# Substitutions in an antibody Fv against a bacterial CoA ligase

The target is bacterial 3-[(3aS,4S,7aS)-7a-methyl-1,5-dioxo-octahydro-1H-inden-4-yl]propanoyl:CoA ligase, possibly a single domain of it.

Target sequence: MIISGGENIYPAEVESVMLGHPDVAEAALIGVPDPEWGEVGRAIVVRRPGSALTEAELLAYLRSRLASYKVPKFVVFVEDLPKTGAGKIDRAMLRRCYGNQ

Starting Fv: VH: QVQLVQSGSEVKKPGASVTVSCKASGYTFTNSTMHWVRQAPGQGLEWIGWINVKDDTPNYGQKFEDRVSMTRETSISTAYMELRSLRSDDTAVYYCLTRVHDGGDREEYWGQGTLVTVSS VL: DIQMTQSPSTLSASVGDRVTITCRASQTVSDWLAWYQQKPGKAPNILIYKASNLQNGVPARFSGGGSGTEFTLTISGLQPDDFATYYCQQSYPNTVTFGQGTKVEIK

Co-folded model of the target and the binder:
Amino acid sequence: MIISGGENIYPAEVESVMLGHPDVAEAALIGVPDPEWGEVGRAIVVRRPGSALTEAELLAYLRSRLASYKVPKFVVFVEDLPKTGAGKIDRAMLRRCYGNQ
Amino acid sequence: QVQLVQSGSEVKKPGASVTVSCKASGYTFTNSTMHWVRQAPGQGLEWIGWINVKDDTPNYGQKFEDRVSMTRETSISTAYMELRSLRSDDTAVYYCLTRVHDGGDREEYWGQGTLVTVSS
Amino acid sequence: DIQMTQSPSTLSASVGDRVTITCRASQTVSDWLAWYQQKPGKAPNILIYKASNLQNGVPARFSGGGSGTEFTLTISGLQPDDFATYYCQQSYPNTVTFGQGTKVEIK
Repeated sequence: MIISGGENIYPAEVESVMLGHPDVAEAALIGVPDPEWGEVGRAIVVRRPGSALTEAELLAYLRSRLASYKVPKFVVFVEDLPKTGAGKIDRAMLRRCYGNQ
Repeated sequence: QVQLVQSGSEVKKPGASVTVSCKASGYTFTNSTMHWVRQAPGQGLEWIGWINVKDDTPNYGQKFEDRVSMTRETSISTAYMELRSLRSDDTAVYYCLTRVHDGGDREEYWGQGTLVTVSS
Repeated sequence: DIQMTQSPSTLSASVGDRVTITCRASQTVSDWLAWYQQKPGKAPNILIYKASNLQNGVPARFSGGGSGTEFTLTISGLQPDDFATYYCQQSYPNTVTFGQGTKVEIK
């Protein structure tokens, strides 16, 4: 759970909307510190092979489908997401790699 | 009816410290942040820093890191900003503010301001 | 630090005029740009957030535009209540900086 301007952002809700985009293969949302809102979302996104999806295009897609405060401040495109031994997204690793201030 | 009510004006000498308080009401204080901004007479706005109220974690603007402390007391819904080693150019009105999303709508609330005068 | 430069510093206008204030950033701030109005002796009030979104309760004659490094605040049909000082503020990626302000005065 991310708290931005005193409001709860649930990663699963935002991740579900990102996964609705035809060029998104995998997505995760983590919280990062923010000097205006306290905490904001950073999206970590794997594009489908051959996609040219840009940060601006994904953010525009999210703005039309989410309340403004739920839209991530940052998008990072990666080749894959870290996985646990059980094959699930390793959220602890995501916070270590991408959770900077 | 969110309100931020700040402590009264202060007159200080160079080298002293000042603490400005900001009492919050009308929203959930513990799920929020508190931000501090100042304005010298006839000048623009200057961001100082913010504190995460939930865990008492401050973040300071680089200019102020060595001289400022931001804290809060949740039992009385009050945030504090201390500025140390005061100089005459610290004379300013100091504001607290918070930003919240009420029913999905962005809202921003400012305190009334606290004049701090630093003179010899 | 990201520097925010407003132009003009002072603007004289009449009721009913259309005025435009420009804010330039020293590097991209994406759309993380807000506009504030401040009257003497009062705290600032936010007008526009995220470059172009009108804050609830702000009259529709205020509008914001731009992205990246260049932004505008436009007041269409200036009213007596609009004579004030206006500030832009950036918050991207990890700092907060205000512009120096633009004073809008009655002609």

The site spans target Pro33 to Glu39, with Ile3, Gly5, Gly6, Lys73 and Phe74 nearby. Binder residues are marked HC (heavy chain) or LC (light chain) and numbered sequentially along each chain. Unmarked residues are the target's.

All structures and binding effects are computed predictions, not measurements. Each round modifies the template, the best design so far.

## Round 1: HC Arg106 to Ser, LC Ser91 to Arg, LC Tyr92 to Thr

For these substitutions, the model expects binding to fall sharply. In the template, HC Arg106 forms a salt bridge with Glu36, LC Ser91 hydrogen-bonds to Glu36, and LC Tyr92 lies against Lys73 and Phe74. The variant has no reliable pose, so the cause is unresolved.

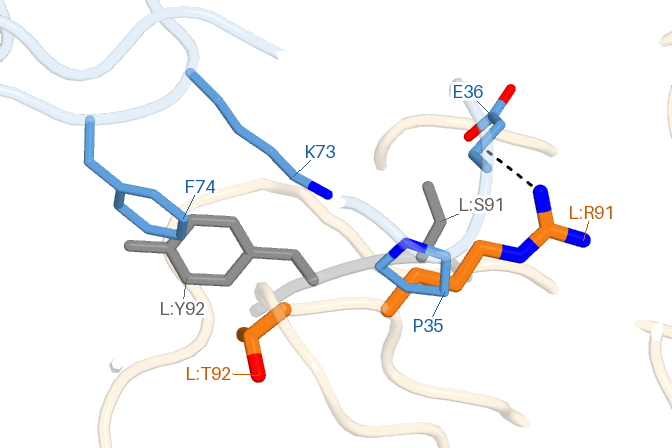
LC Ser91 to Arg and LC Tyr92 to Thr near Glu36, Lys73 and Phe74, with old side chains gray, new ones orange and target residues blue. Dashes in these pictures mark polar contacts in a single prediction; some don't hold up in repeat predictions, and the text doesn't count them.

## Round 2: LC Pro93 to Thr

Under LC Pro93 to Thr, predicted binding is better. This CDR-L3 position exchanges Phe74 packing for contact with Gln101, and its backbone hydrogen bond to Lys73 passes to LC Tyr92. HC Asn52 also gains contact with Gly38. Removing the rigid proline may let the loop settle more favorably. The variant becomes the template.

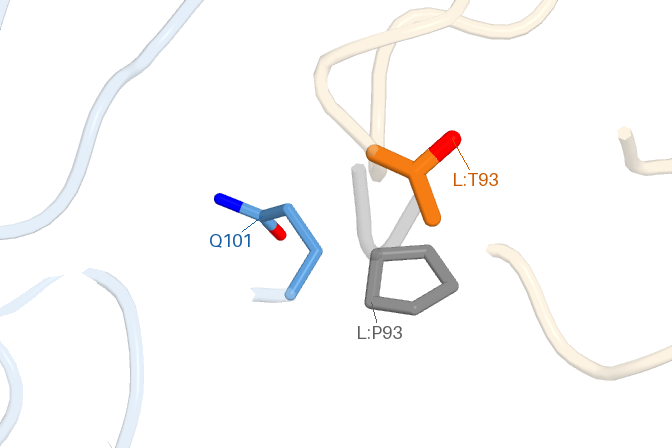
LC Pro93 to Thr near Gln101, with the old binder overlaid on the new pose.

## Round 3: LC Tyr92 to Asn, LC Thr93 to Asp

In modelled binding, this variant is essentially unchanged. LC Asn92 keeps the backbone bond to Lys73 but loses Phe74, and LC Asp93 only grazes Gln101. A new hydrogen bond from HC His101 to the Glu36 backbone may compensate. The template stays.

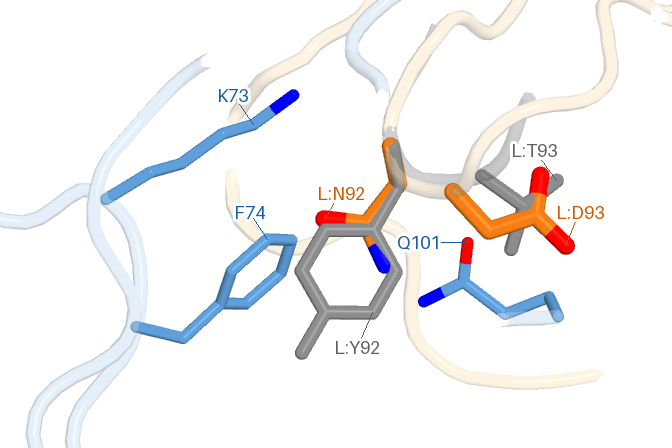
LC Tyr92 to Asn and LC Thr93 to Asp near Lys73, Phe74 and Gln101.

## Round 4: HC Trp50 to Phe

HC Trp50 to Phe leaves predicted binding about as it is. The smaller CDR-H2 ring gives up Pro33 and Gly38 but still covers Asp34 and Pro35, which appears sufficient. The template keeps tryptophan.

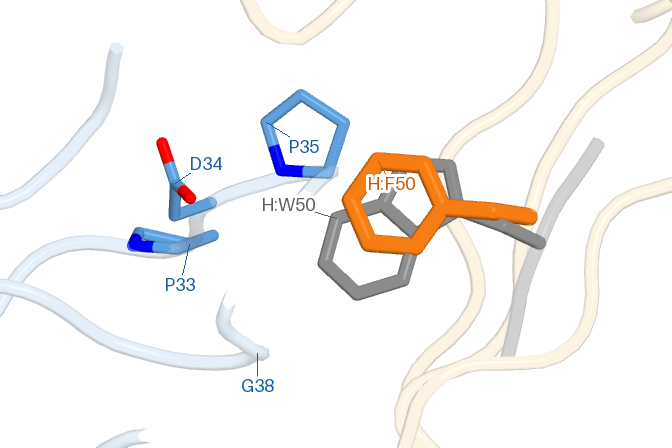
HC Trp50 to Phe beside Pro33, Asp34, Pro35 and Gly38.

## Round 5: HC Asn31 to Tyr, HC Thr33 to Trp, LC Trp32 to Leu

With these substitutions, the binder is expected to bind far less readily. In the template, HC Asn31 touches Gly6, HC Thr33 hydrogen-bonds to the Pro35 backbone, and LC Trp32 rests on Glu36 and Lys73. Added bulk in CDR-H1 or the lost LC ring could matter, but no dependable pose emerges to tell.

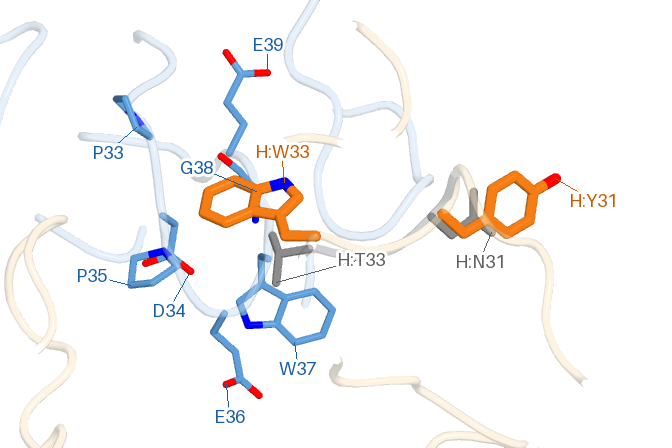
HC Thr33 to Trp and HC Asn31 to Tyr near Pro33 to Glu39, with the variant overlaid on the earlier pose.

## Round 6: HC Asn31 to His, HC Asn52 to Arg

These substitutions have no net effect on computed binding. HC His31 preserves the Gly6 contact. HC Arg52 adds a hydrogen bond to the Gly38 backbone, while HC Trp50 loses contact with that glycine, possibly an even trade. Neither is kept.

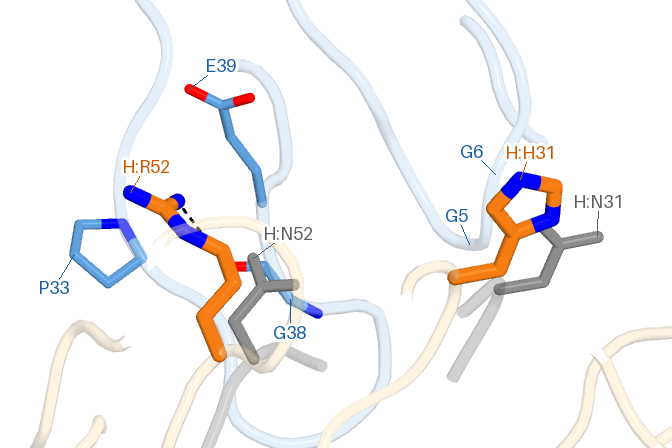
HC Asn52 to Arg and HC Asn31 to His near Gly6, Gly38 and Glu39.

## Round 7: HC Asn31 to Arg, HC Thr33 to Trp

For this pair, the model expects binding to fall. HC Arg31 reaches Ile3 and hydrogen-bonds to Asn8 and the Gly6 backbone. HC Trp33 keeps the Pro35 bond and spreads over Gly5 and Glu36 to Gly38, while HC Asn52 loses Gly38. The broader contact does not explain the decline, and the template stays.

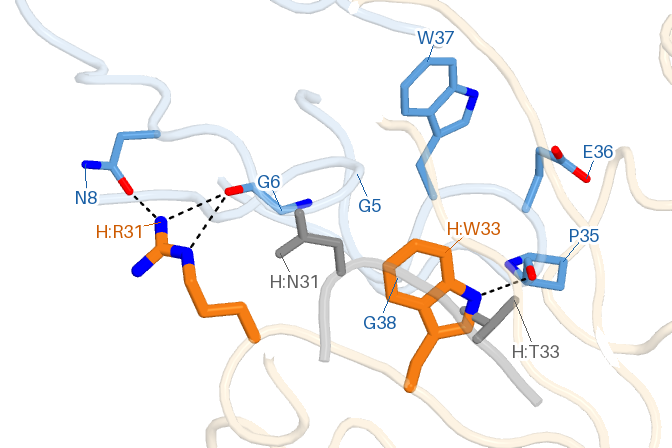
HC Thr33 to Trp and HC Asn31 to Arg near Gly6, Asn8, Pro35 and Trp37.

## Round 8: HC Lys54 to Arg, HC Arg99 to Lys

Under these substitutions, predicted binding is better. HC Arg54 retains contact with Ile3 and adds a salt bridge to Glu39. HC Lys99, in CDR-H3, keeps the Glu36 salt bridge and now packs against that residue. LC Ser91 replaces HC His101 in hydrogen-bonding to the Glu36 side chain. Pairing both glutamates with positive charges plausibly helps, though neither substitution is tested alone. Both enter the template.

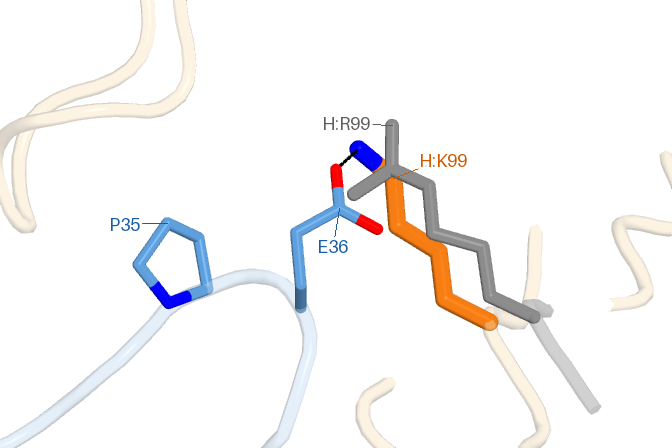
HC Arg99 to Lys beside Pro35 and Glu36.

## Round 9: HC Asn52 to Tyr, HC Arg106 to Val, LC Tyr92 to Gln

In modelled binding, this variant is impaired. HC Tyr52 moves its hydrogen bond from the Gly38 backbone to that of Ile3. HC Val106 touches Trp37 but cannot form the Glu36 salt bridge, and LC Gln92 loses Phe74. Any of these may contribute, and none is kept.

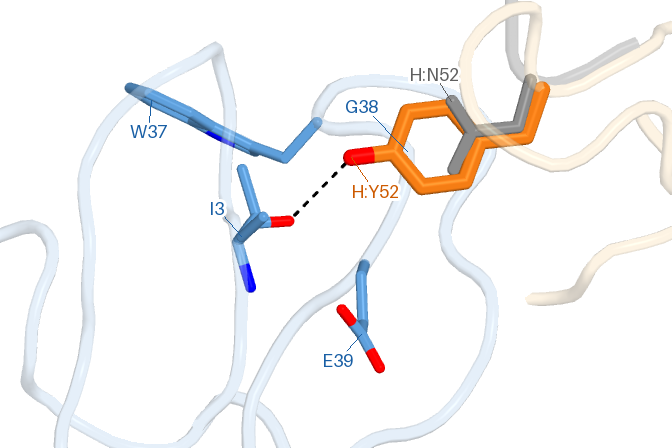
HC Asn52 to Tyr near Ile3, Trp37, Gly38 and Glu39.

## Round 10: LC Tyr92 to Gly

LC Tyr92 to Gly weakens predicted binding. Phe74 packing and the Lys73 backbone bond fade to marginal contact, and LC Trp32 and LC Ser91 leave Glu36. A side chain here may help hold CDR-L3 against the target. Tyrosine stays.

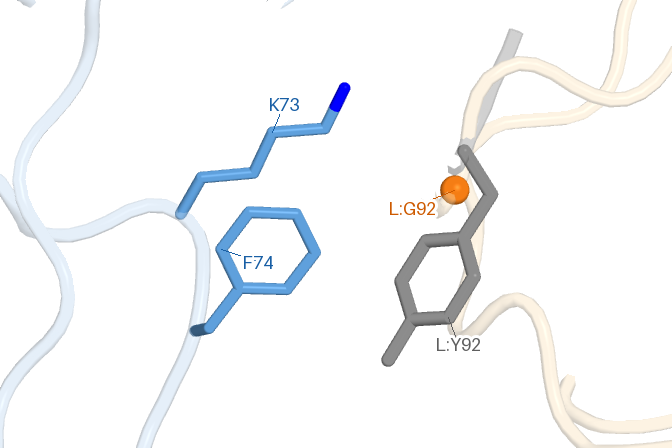
LC Tyr92 to Gly beside Lys73 and Phe74.

## Round 11: LC Tyr92 to Asp

With LC Tyr92 to Asp, the binder is expected to bind less readily. The Lys73 backbone bond survives, but Phe74 packing is lost, and LC Trp32 and LC Ser91 again leave Glu36. Because asparagine is tolerated alongside LC Asp93 in round 3, losing the ring may be only part of the cost, with negative charge at this position adding to it. Tyrosine stays.

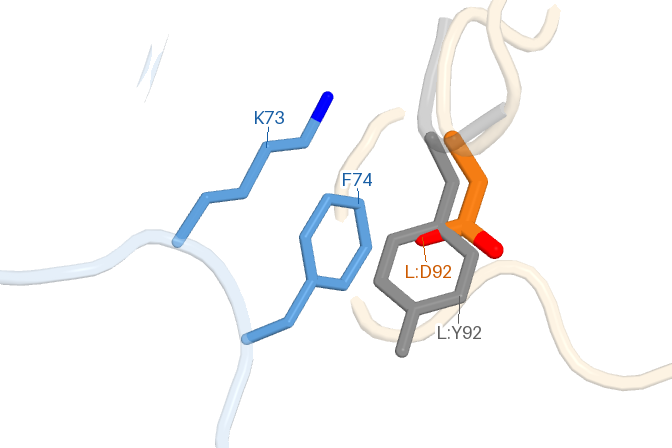
LC Tyr92 to Asp beside Lys73 and Phe74.

## Round 12: HC Thr33 to Gln, HC His101 to Tyr

These substitutions bring a large impairment of computed binding. HC Tyr101 keeps the Trp37 contact and the Glu36 backbone bond, and reaches Gly5. HC Gln33 loses the Pro35 bond, while HC Asn31 and HC Asn52 detach from Gly6 and Gly38. The larger side chains may push the HC loops away. Neither is kept.

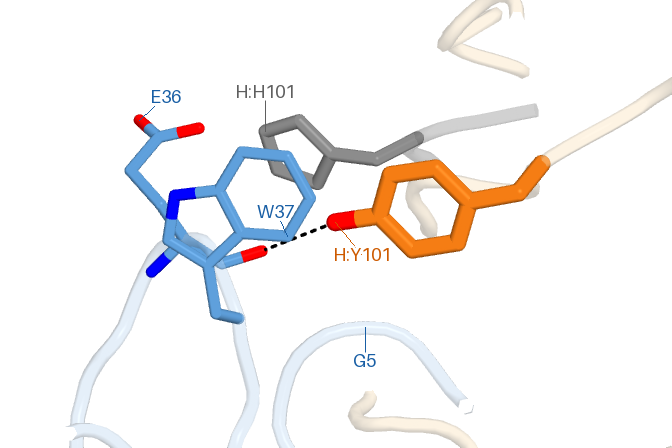
HC His101 to Tyr near Gly5, Glu36 and Trp37.

## Round 13: HC Ser32 to Gly, HC Lys99 to Arg, LC Asn94 to Ser

For these substitutions, the model expects binding to hold. HC position 32 makes no stable contact in either form, and LC Ser94 leaves Gln101 to brush Pro33 and Pro35. HC Arg99 preserves the Glu36 salt bridge, suggesting that either basic residue serves. The template stays.

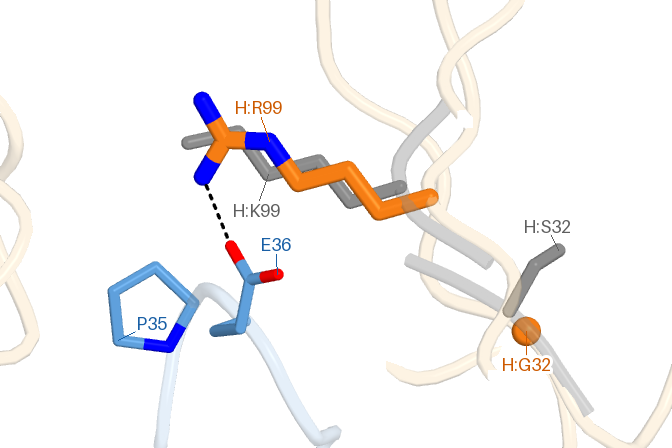
HC Lys99 to Arg and HC Ser32 to Gly, with Pro35 and Glu36.

## Round 14: LC Ser91 to Asn

Under LC Ser91 to Asn, predicted binding is essentially unaffected. Asparagine keeps the hydrogen bonds to Glu36 and Lys73 while its packing shifts from Glu36 to Pro35. Either small polar residue appears adequate, and serine stays.

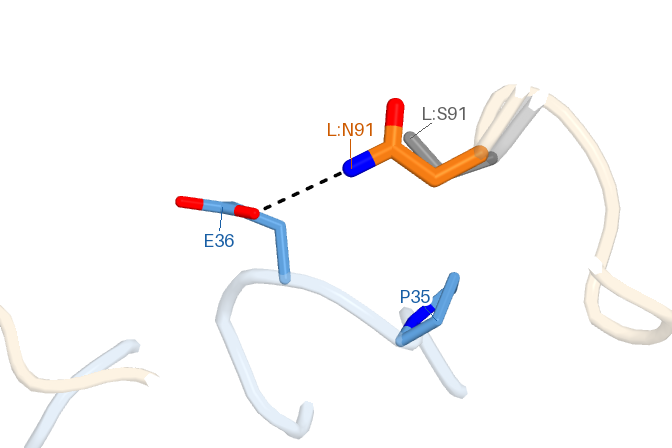
LC Ser91 to Asn beside Pro35 and Glu36.

## Round 15: HC Trp50 to Phe

On the current template, the HC Trp50 to Phe variant is again about unchanged in modelled binding. Contacts with Pro33 and Gly38 go while those with Asp34 and Pro35 remain, suggesting that the outer contacts add little. Tryptophan stays.

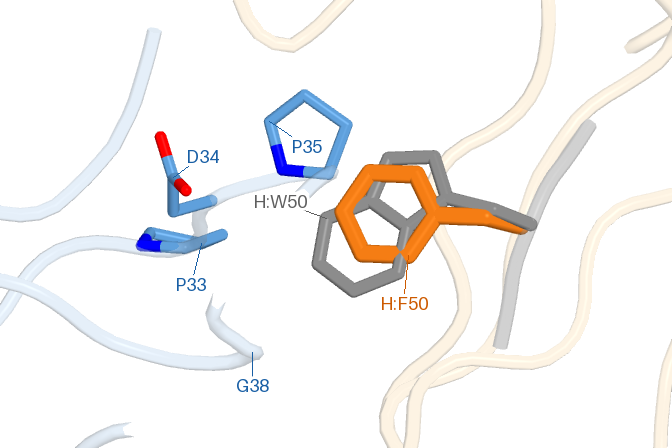
HC Trp50 to Phe beside Pro33, Asp34, Pro35 and Gly38.

## Round 16: HC Asn31 to Asp, HC Thr33 to Ser, LC Asn94 to Gly

These substitutions greatly weaken predicted binding. The original residues contact Gly6, Pro35 and Gln101, respectively, but the variant cannot be placed reliably. Serine lacks threonine's methyl group, aspartate adds charge near an acidic site, and glycine may loosen CDR-L3. These possible causes cannot be separated, and the template stays.

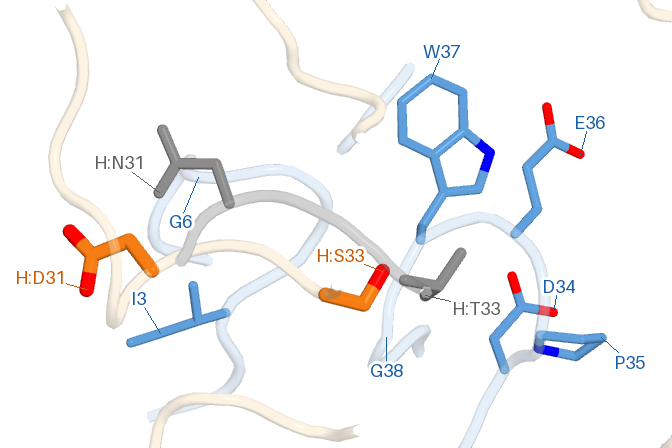
HC Thr33 to Ser and HC Asn31 to Asp near Gly6, Pro35 and Glu36.

## Round 17: HC Asp105 to Glu, LC Trp32 to Phe, LC Asn94 to Thr

With these substitutions, the binder is expected to bind more readily. LC Thr94 moves from Gln101 to Pro33, whose nonpolar ring may suit threonine's methyl group. LC Phe32 keeps Lys73 but releases Glu36, and HC position 105 remains without stable contact. HC His101 takes over the Glu36 side-chain hydrogen bond from LC Ser91. No single substitution can be credited, and all three are carried forward.

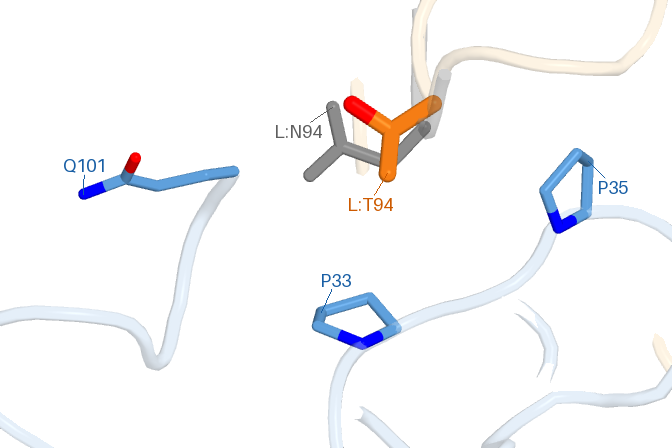
LC Asn94 to Thr near Pro33, Pro35 and Gln101.

## Final design

The round 17 variant is the best overall, with a confidently modelled interface and far better predicted binding than the start. It carries HC Arg54, Lys99 and Glu105, and LC Phe32, Thr93 and Thr94.

Final Fv: VH: QVQLVQSGSEVKKPGASVTVSCKASGYTFTNSTMHWVRQAPGQGLEWIGWINVRDDTPNYGQKFEDRVSMTRETSISTAYMELRSLRSDDTAVYYCLTKVHDGGEREEYWGQGTLVTVSS VL: DIQMTQSPSTLSASVGDRVTITCRASQTVSDFLAWYQQKPGKAPNILIYKASNLQNGVPARFSGGGSGTEFTLTISGLQPDDFATYYCQQSYTTTVTFGQGTKVEIK

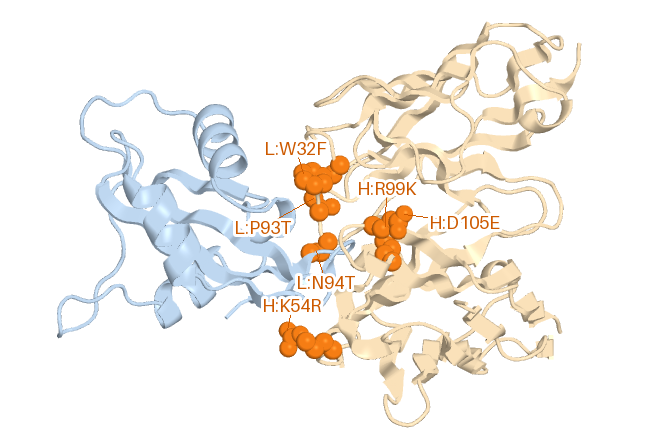
The final complex, with the target pale blue, the binder pale orange and side chains that differ from the start as orange spheres.

## What the predictions favor

The predictions favor positive charge facing the target's glutamates: lysine or arginine at HC 99 and arginine at HC 106 for Glu36, and arginine at HC 54 for Glu39. HC His101 and a small polar residue at LC 91 offer Glu36 hydrogen bonds.

Around Pro35, they favor tryptophan or phenylalanine at HC 50, with HC Thr33 and HC His35 bonding to the target backbone. Lys73 and Phe74 are best met by an aromatic residue at LC 32 and tyrosine at LC 92. Threonine is favored over proline at LC 93, and threonine at LC 94 suits Pro33, though its own contribution is untested.

Glycine and aspartate at LC 92 are the clearest things to avoid. Every variant replacing HC Thr33 or HC Arg106 also loses predicted binding, although always alongside other substitutions. Larger side chains that add contacts do not in themselves improve the prediction.